# A nanobody against a GIY-YIG nuclease family protein

A glutamate projects from a β-strand of the target, a GIY-YIG nuclease family protein, and the nanobody's CDR2 loop meets it with backbone hydrogen bonds. Around it, the site takes in a charged helix, aromatic strand residues and the target's C-terminal tail.

Target sequence: MAYVYILRCRDGTYYTGYTTDLERRVKEHNRGTAARYTRGRTPVELVYFEECSSRELAMQREAAIKRLNRRQKESLIRKGYPSGSR

Starting nanobody: QVQLQESGGGLVQPGGSLRLSCAASGFTFRIIAMSWVRQAPGEGREWVSTIYATSLATYYADSVKGRFTIARDNVKNTLYLLMDSLKSDDTAVYYCARLAGGPGLGPYWGQGTQVTVSS

Co-folded model of the target and the binder:
Amino acid sequence: MAYVYILRCRDGTYYTGYTTDLERRVKEHNRGTAARYTRGRTPVELVYFEECSSRELAMQREAAIKRLNRRQKESLIRKGYPSGSR
Amino acid sequence: QVQLQESGGGLVQPGGSLRLSCAASGFTFRIIAMSWVRQAPGEGREWVSTIYATSLATYYADSVKGRFTIARDNVKNTLYLLMDSLKSDDTAVYYCARLAGGPGLGPYWGQGTQVTVSS
């Protein structure tokens, strides 16, 4: 089981990644030990995730999400929430 | 297996208060955004409130703002909705909902708890 995820950083930018353990990875990001991009942009907030049946599928999905522009990422994020939520 | 179980509903007079709870299991509650939604008889589901896990930012539908408070306890894996100044329009089944992502993964909902505001 693997996950592709989107974090909203403190500066309002988005970070896309994949992992086999969401909780561990979010903690690593917030400790500043996960990625250079997020290190200076903590705290980060998990705003979207998808389950994937394999690491390979998660990597493919991660690449696809990274190609989205900001508006497209925000649309994707909204689909993971109840209608009308922020 | 994801499970959400709401409780705390009941019959209350207008102006009254209730505290709803949602026990969560089967997922990492402390990193995932949670919401309350409600459904009145003969109507669709209406979003009520959301609370984020890390920032603890809260958001409310205009119809409940100032009267309802969402809260979470990440140690007990429990979501709360504190409802004050209840009105008859608040009568509904209230559901706890977890952020869902990806195709085939809709939001997970509990079975709901009935809130009835009547004199």
């Amino acid at each position: 089981m693997a996950y592709v995820y989107i974090l909203r950083c403190r500066d309002g930018t988005y970070y896309t990644g994949y992992t086999t353990d969401l909780e561990r990875r979010v903690k690593e990001h917030n400790r500043g030990t996960a990625a250079r991009y997020t290190r200076g942009r903590t705290p980060v907030e998990l705003v979207y995730f998808e389950e994937c049946s394999s690491r390979e599928l998660a990597m493919q999905r991660e690449a696809a999400i990274k190609r989205l522009n900001r508006r497209q990422k925000e649309s994707l994020i909204r689909k993971g929430y109840p209608s009308g939520s922020r | 297996q994801v499970q959400l179980q709401e409780s705390g509903g009941g019959l209350v007079q207008p102006g009254g208060s209730l505290r709803l709870s949602c026990a969560a299991s089967g997922f990492t509650f402390r990193i995932i955004a949670m919401s309350w939604v409600r459904q009145a008889p003969g109507e669709g589901r209406e979003w009520v409130s959301t609370i984020y896990a890390t920032s603890l930012a809260t958001y409310y539908a205009d119809s409940v703002k100032g009267r309802f408070t969402i809260a979470r306890d990440n140690v007990k894996n429990t979501l709360y909705l504190l409802m004050d100044s209840l009105k008859s329009d608040d009568t509904a089944v209230y559901y706890c909902a977890r952020l869902a992502g990806g195709p085939g993964l809709g939001p997970y909902w509990g079975q709901g708890t009935q809130v009835t505001v009547s004199s």

Numbering runs sequentially along each chain and follows no antibody scheme. The glutamate is target E45. At the start, CDR1 reaches the target helix at L22 and E23, CDR3 lies over target F49, G80 and Y81, and the framework touches target P82.

All structures and binding outcomes here are predicted, not measured. Each mutant is compared with its parent, the best design up to that point.

## S55R/A100H

Binder S55 hydrogen-bonds to target E45 through both backbone and side chain, while A100 in CDR3 pairs its backbone with that of target G80. Replacing both leaves predicted stability about the same, and the parent is kept.

R55 finds no steady partner, whereas H100 rests against target Y48 and G80. Binder P107 gains contact with target Y81, and binder L105 leaves target E51. Gains and losses may simply cancel.

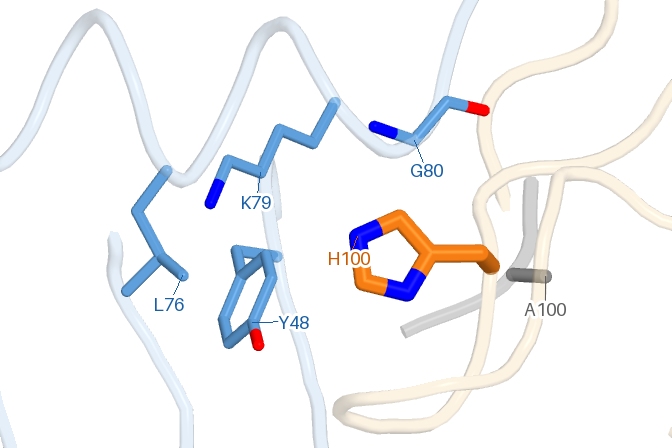
A100H, with the old side chain gray, the new one orange, and target Y48, L76, K79 and G80 blue. In every panel, a dashed line is a polar contact in that particular model; the description keeps to bonds found in a majority of the models.

## S55R/A100D

The same partners of target E45 and G80 change, now with aspartate at 100. This mutant is predicted to destabilize the complex greatly.

It cannot be placed reliably on the target. Because S55R is shared with the previous mutant, the difference lies in aspartate versus histidine. A carboxylate may be poorly tolerated near the carbonyl of target G80.

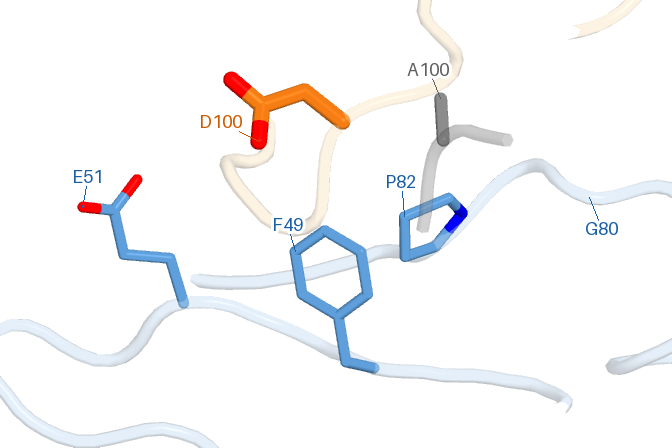
A100D with target F49, E51, G80 and P82.

## A53H/L56N

In CDR2, A53 makes a backbone hydrogen bond to target E45, which L56 only grazes. The predicted effect of the pair is destabilizing.

The binding geometry becomes uncertain. Histidine might crowd the turn around E45, but its effect cannot be separated from that of L56N.

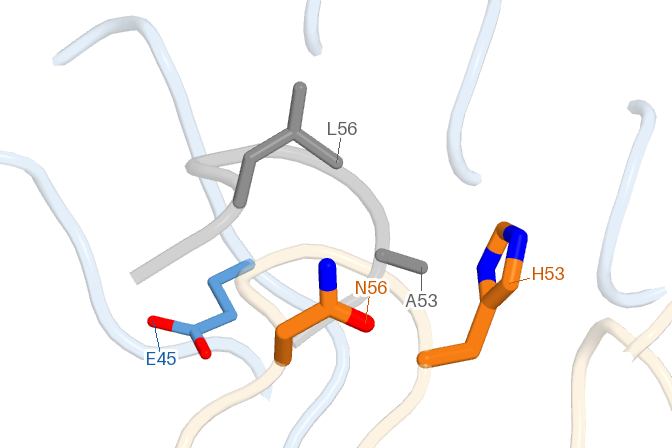
A53H/L56N beside target E45.

## Y59E

Binder Y59 has no lasting contact with the target. With glutamate here, predicted stability is essentially unchanged, so tyrosine stays.

E59 forms a salt bridge with target R86, while the side chain of binder S55 loses its hydrogen bond to target E45. An ion pair with a terminal, probably mobile residue may be worth little.

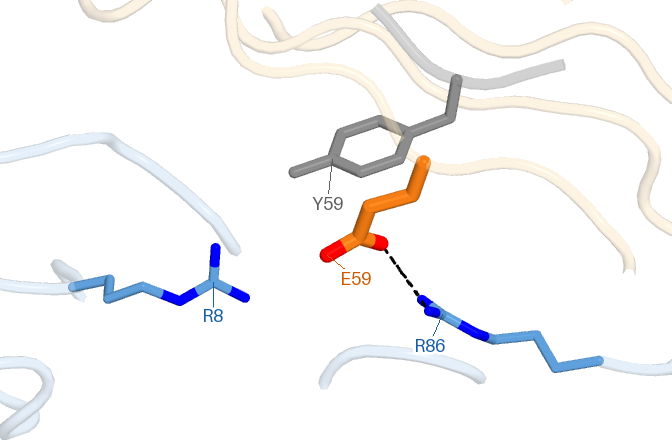
Y59E with target R8 and R86.

## Y52R/A53Y

Binder Y52 lies against target E45, V47 and Y81, and the backbone of neighboring A53 bonds to E45. Together, these substitutions are predicted to destabilize the complex.

No dependable bound structure emerges. The added charge, the added bulk or both could be responsible.

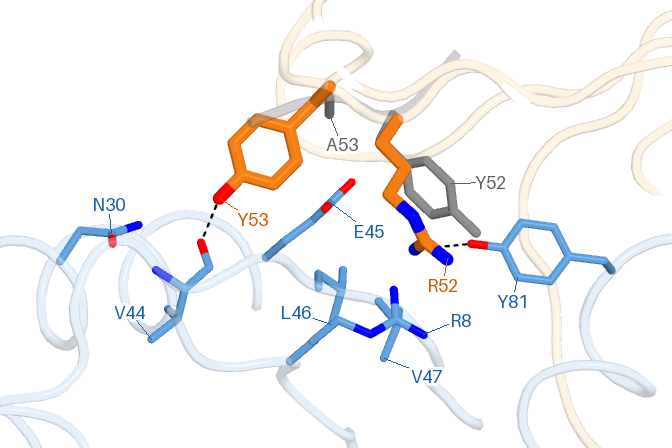
Y52R/A53Y among target residues including R8, E45, V47 and Y81.

## S35Y

S35, at the end of CDR1, just brushes target P82. Tyrosine makes no appreciable difference to predicted stability and is not carried forward.

The new ring does reach target Y81, a reminder that an extra contact need not improve a design.

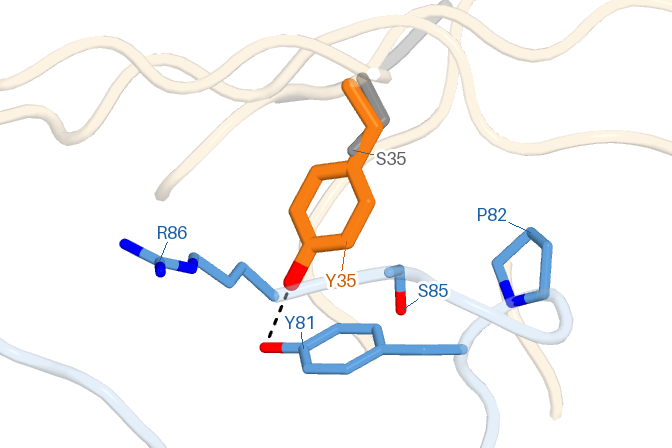
S35Y with target Y81, P82, S85 and R86.

## Y52I

A branched aliphatic side chain replaces the binder ring that touches target E45, V47 and Y81. A large destabilization is predicted.

The mutant has no trustworthy placement. Hydrophobicity alone appears insufficient here, perhaps because isoleucine lacks the reach and polar tip of tyrosine.

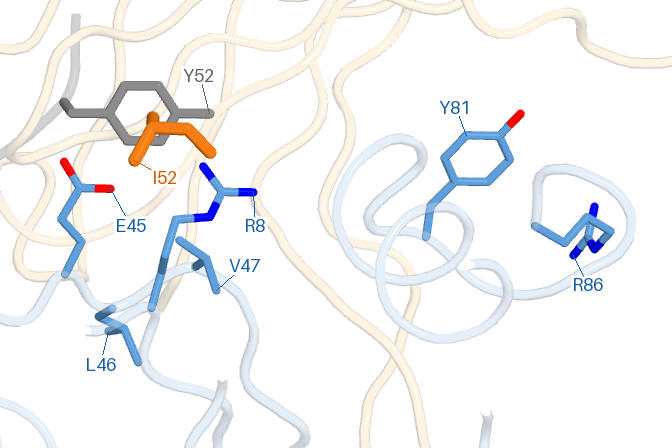
Y52I among target residues including R8, E45, V47 and Y81.

## I32S

I32 in CDR1 sits against the ring of target F49. Shrinking it to serine is predicted to destabilize the complex.

Where the mutant sits is unclear, but a small polar side chain would plausibly leave that hydrophobic ring less well covered.

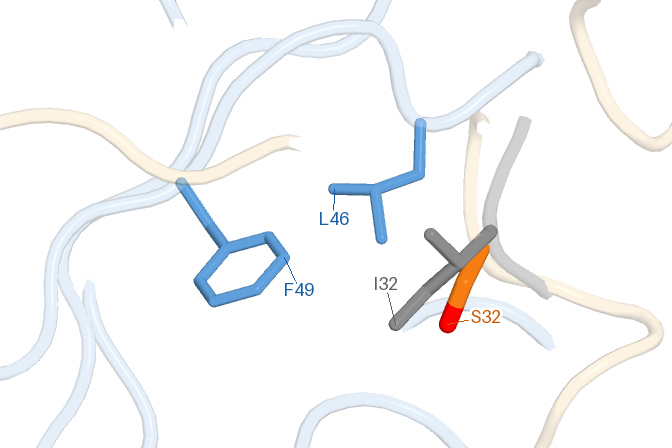
I32S with target L46 and F49.

## R30F/A33W

Binder R30 forms a salt bridge with target E23 while lying near the like-charged target K27, and binder A33 touches target Y81. With aromatic residues at both positions, the modelled complex is less stable.

Its contacts cannot be read with confidence. Tryptophan may not fit where alanine did, although neither substitution is tested alone.

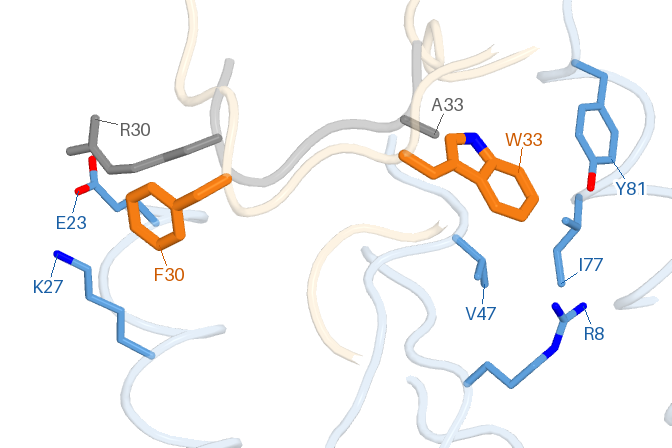
R30F/A33W with target residues including E23, K27, V47 and Y81.

## Y52R

Arginine again replaces the tyrosine that meets target E45, V47 and Y81, this time alone. Predicted stability hardly moves, and the parent remains.

R52 keeps contact with E45 but approaches the positive charge of target R8. Binder W47 gains target R86, while binder L105 and W109 lose target E51 and P82, respectively. Favorable contacts may offset the repulsion. The result also suggests that A53Y, alone or in combination, caused the setback in Y52R/A53Y.

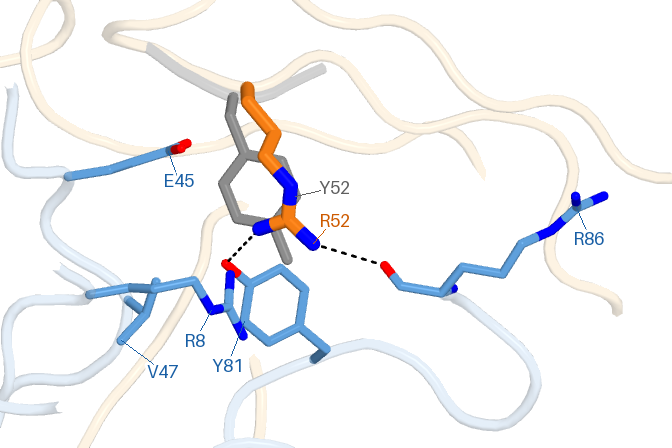
Y52R with target R8, E45, V47, Y81 and R86.

## T28P/R30S

Both CDR1 residues face the target helix: T28 touches target E23, and R30 pairs with E23 close to target K27. This mutant is predicted to stabilize the complex and becomes the parent.

P28 retains the contact with E23, while S30 only skims E23 and K27. Binder I31 gains target V26, A100 settles against target G80, and G102 forms a backbone-to-backbone hydrogen bond with target F49. Proline may stiffen the loop, and serine may relieve repulsion at the cost of a salt bridge. The credit belongs to the pair.

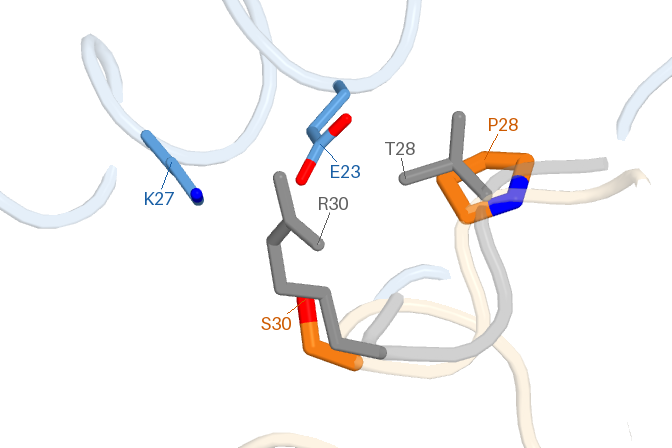
T28P/R30S with target E23 and K27.

## Y52E

In the new parent, binder Y52 contacts target E45 and Y81. Glutamate is predicted to stabilize the complex greatly, and it is carried forward.

E52 forms a salt bridge with target R8 while still touching the like-charged E45. Framework W47 gains target P82 and R86, and the hydroxyl of binder S55 loses its bond to E45. The attraction to R8, together with the new framework packing, probably outweighs the cost of bringing the acids together.

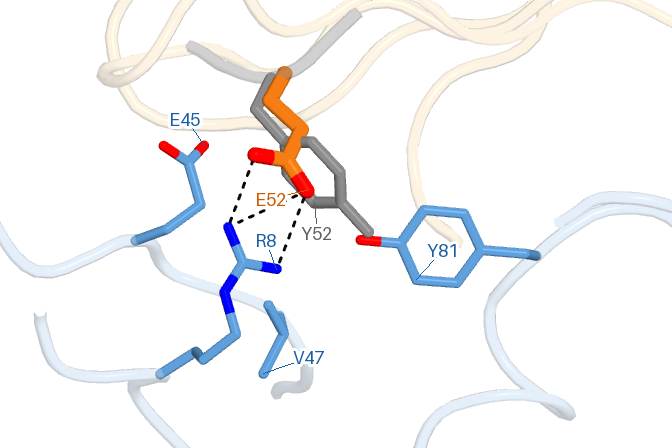
Y52E with target R8, E45, V47 and Y81.

## E52W

Tryptophan now replaces the binder glutamate that pairs with target R8 beside target E45. The prediction is a strongly destabilized complex, so E52 stays.

W52 touches target E45, V47 and Y81, as the original tyrosine did. Binder S55 and W109 recover their starting contacts, while binder T50 and A100 lose packing against target Y81 and G80, respectively. Aromatic contact apparently cannot make up for the salt bridge.

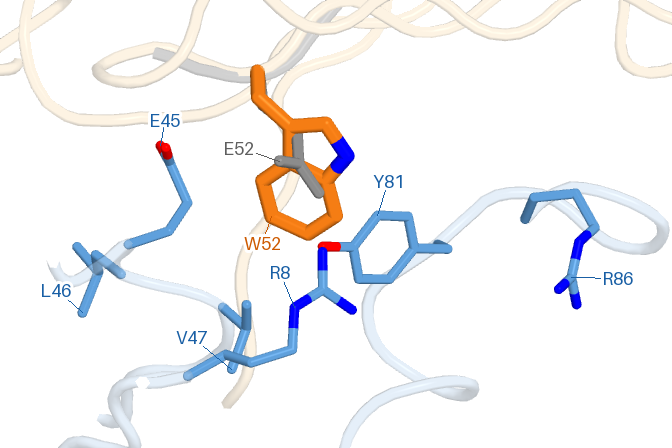
E52W among target residues including R8, E45, V47 and Y81.

## S55T

In this parent, binder S55 holds target E45 through its backbone only. Threonine, which adds a methyl group, is predicted to stabilize the complex, and the mutant becomes the parent.

T55 keeps the same hydrogen bond. Elsewhere, binder I31 gains target K27 and binder L105 loses target E51. The local contacts do not explain the improvement, though β-branching might steady the turn.

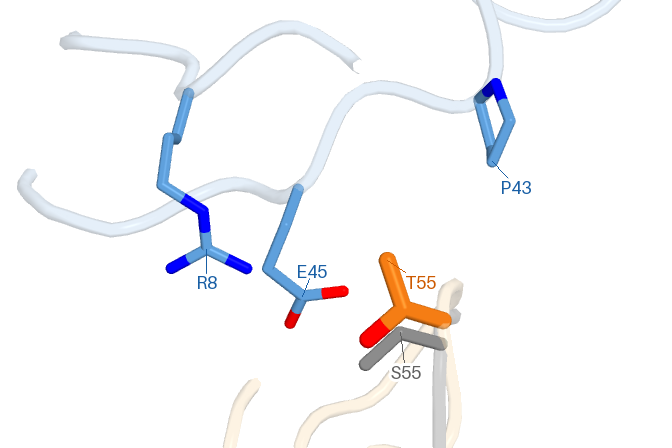
S55T with target R8, P43 and E45.

## G102F

G102 in CDR3 bonds backbone to backbone with target F49. Phenylalanine is predicted to be roughly neutral, and glycine is retained.

F102 leans on target E50, but the hydrogen bond is gone. One interaction seems to have been traded for another of similar value.

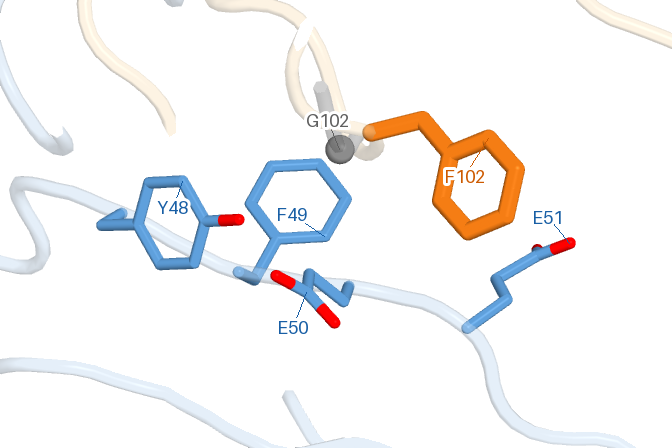
G102F with target Y48, F49, E50 and E51.

## S30Y/A53I

Binder S30 lightly contacts target E23 and K27, and the backbone of A53 bonds to target E45. Enlarging both is predicted to destabilize the complex severely.

No reliable arrangement is found. Every mutant that enlarges A53 fares worse, which suggests a tight space, but each also carries another substitution.

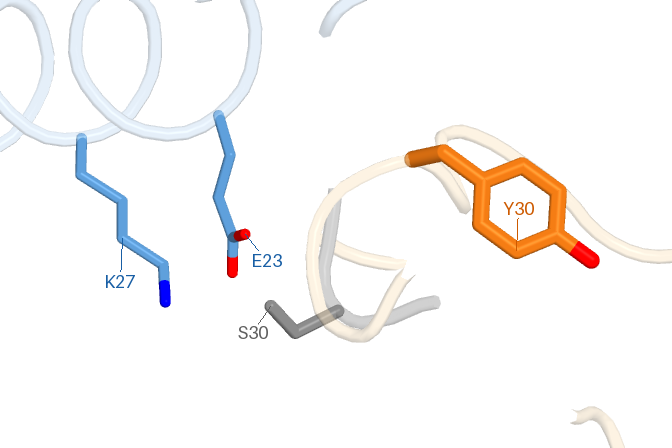
S30Y with target E23 and K27, the mutant superimposed on the parent's pose.

## T55E

Binder T55 offers its backbone to target E45. Glutamate here is predicted to destabilize the complex, so threonine stays.

E55 gives up that bond and touches target P43. Binder T54 gains hydrogen bonds to target E45 and the backbone of target V44, but binder W47 and T50 lose target R86 and Y81, respectively. Repulsion from E45 may rearrange the turn, and unlike E52, this acid finds no positive partner.

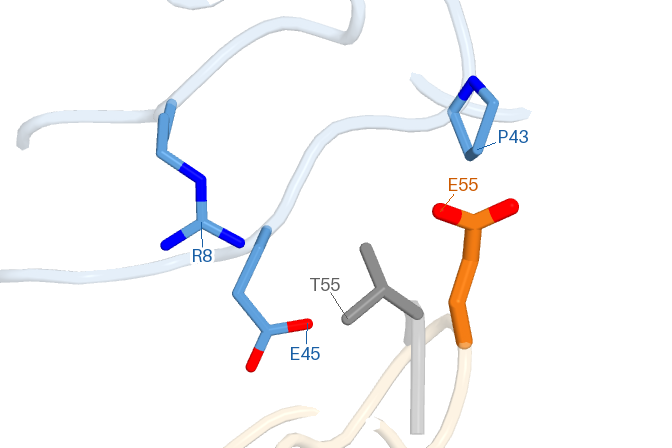
T55E with target R8, P43 and E45.

## L99W

L99 in CDR3 nestles among target V47, F49, G80 and Y81. Tryptophan brings a large predicted destabilization and is not kept.

W99 retains those neighbors, adds target L46, Y48 and P82, and hydrogen-bonds to the G80 backbone. However, framework V37 and W47 lose P82, and binder I31 loses target K27. The larger ring may wedge the surfaces apart, enriching its own contacts at the expense of others.

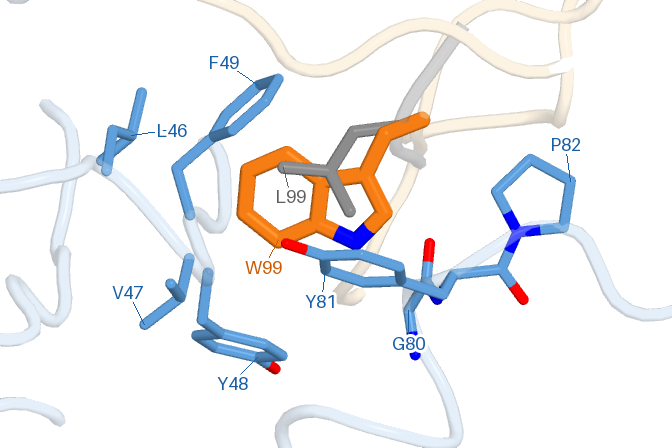
L99W with target L46, V47, Y48, F49, G80, Y81 and P82.

## The resulting design: T28P/R30S/Y52E/S55T

The best design overall combines these four substitutions. Its interface is modelled with confidence, and its complex is predicted to be far more stable than the starting one.

Final nanobody: QVQLQESGGGLVQPGGSLRLSCAASGFPFSIIAMSWVRQAPGEGREWVSTIEATTLATYYADSVKGRFTIARDNVKNTLYLLMDSLKSDDTAVYYCARLAGGPGLGPYWGQGTQVTVSS

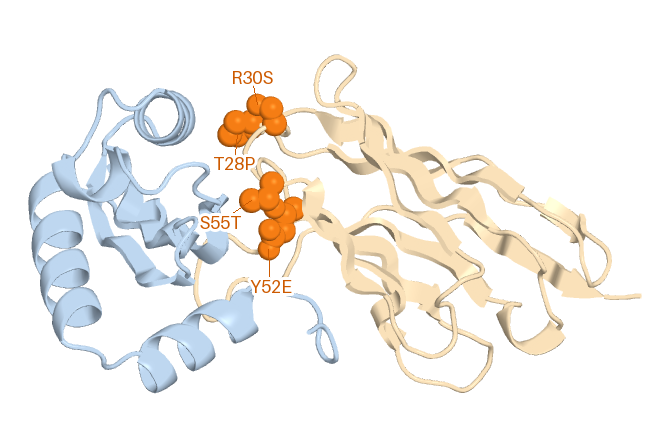
The whole final complex, with the target pale blue, the binder pale orange and the side chains that differ from the start as orange spheres.

## What this target wants from a binder

In CDR2, the predictions favor glutamate at 52 to pair with target R8, followed by a compact A53–T54–T55 turn that presents its backbone to target E45. In CDR1, they favor proline at 28 together with serine at 30 beside the charged helix.

The rest of the modelled interface is largely hydrophobic. Binder I31 covers the helix, I32 meets target F49, and L99 fits among target V47, F49 and Y81. Framework V37 and W47 support target P82, while the backbones of binder A100 and G102 bond to target G80 and F49.

The predictions disfavor isoleucine or tryptophan at binder position 52, serine at 32, glutamate at 55 and tryptophan at 99. Double mutants also argue against aspartate at 100 and, less directly, bulk at 53 and perhaps at 30 or 33. New contacts from 35, 59 or 102 bring no clear predicted gain, so judge each substitution by its effect on the whole interface.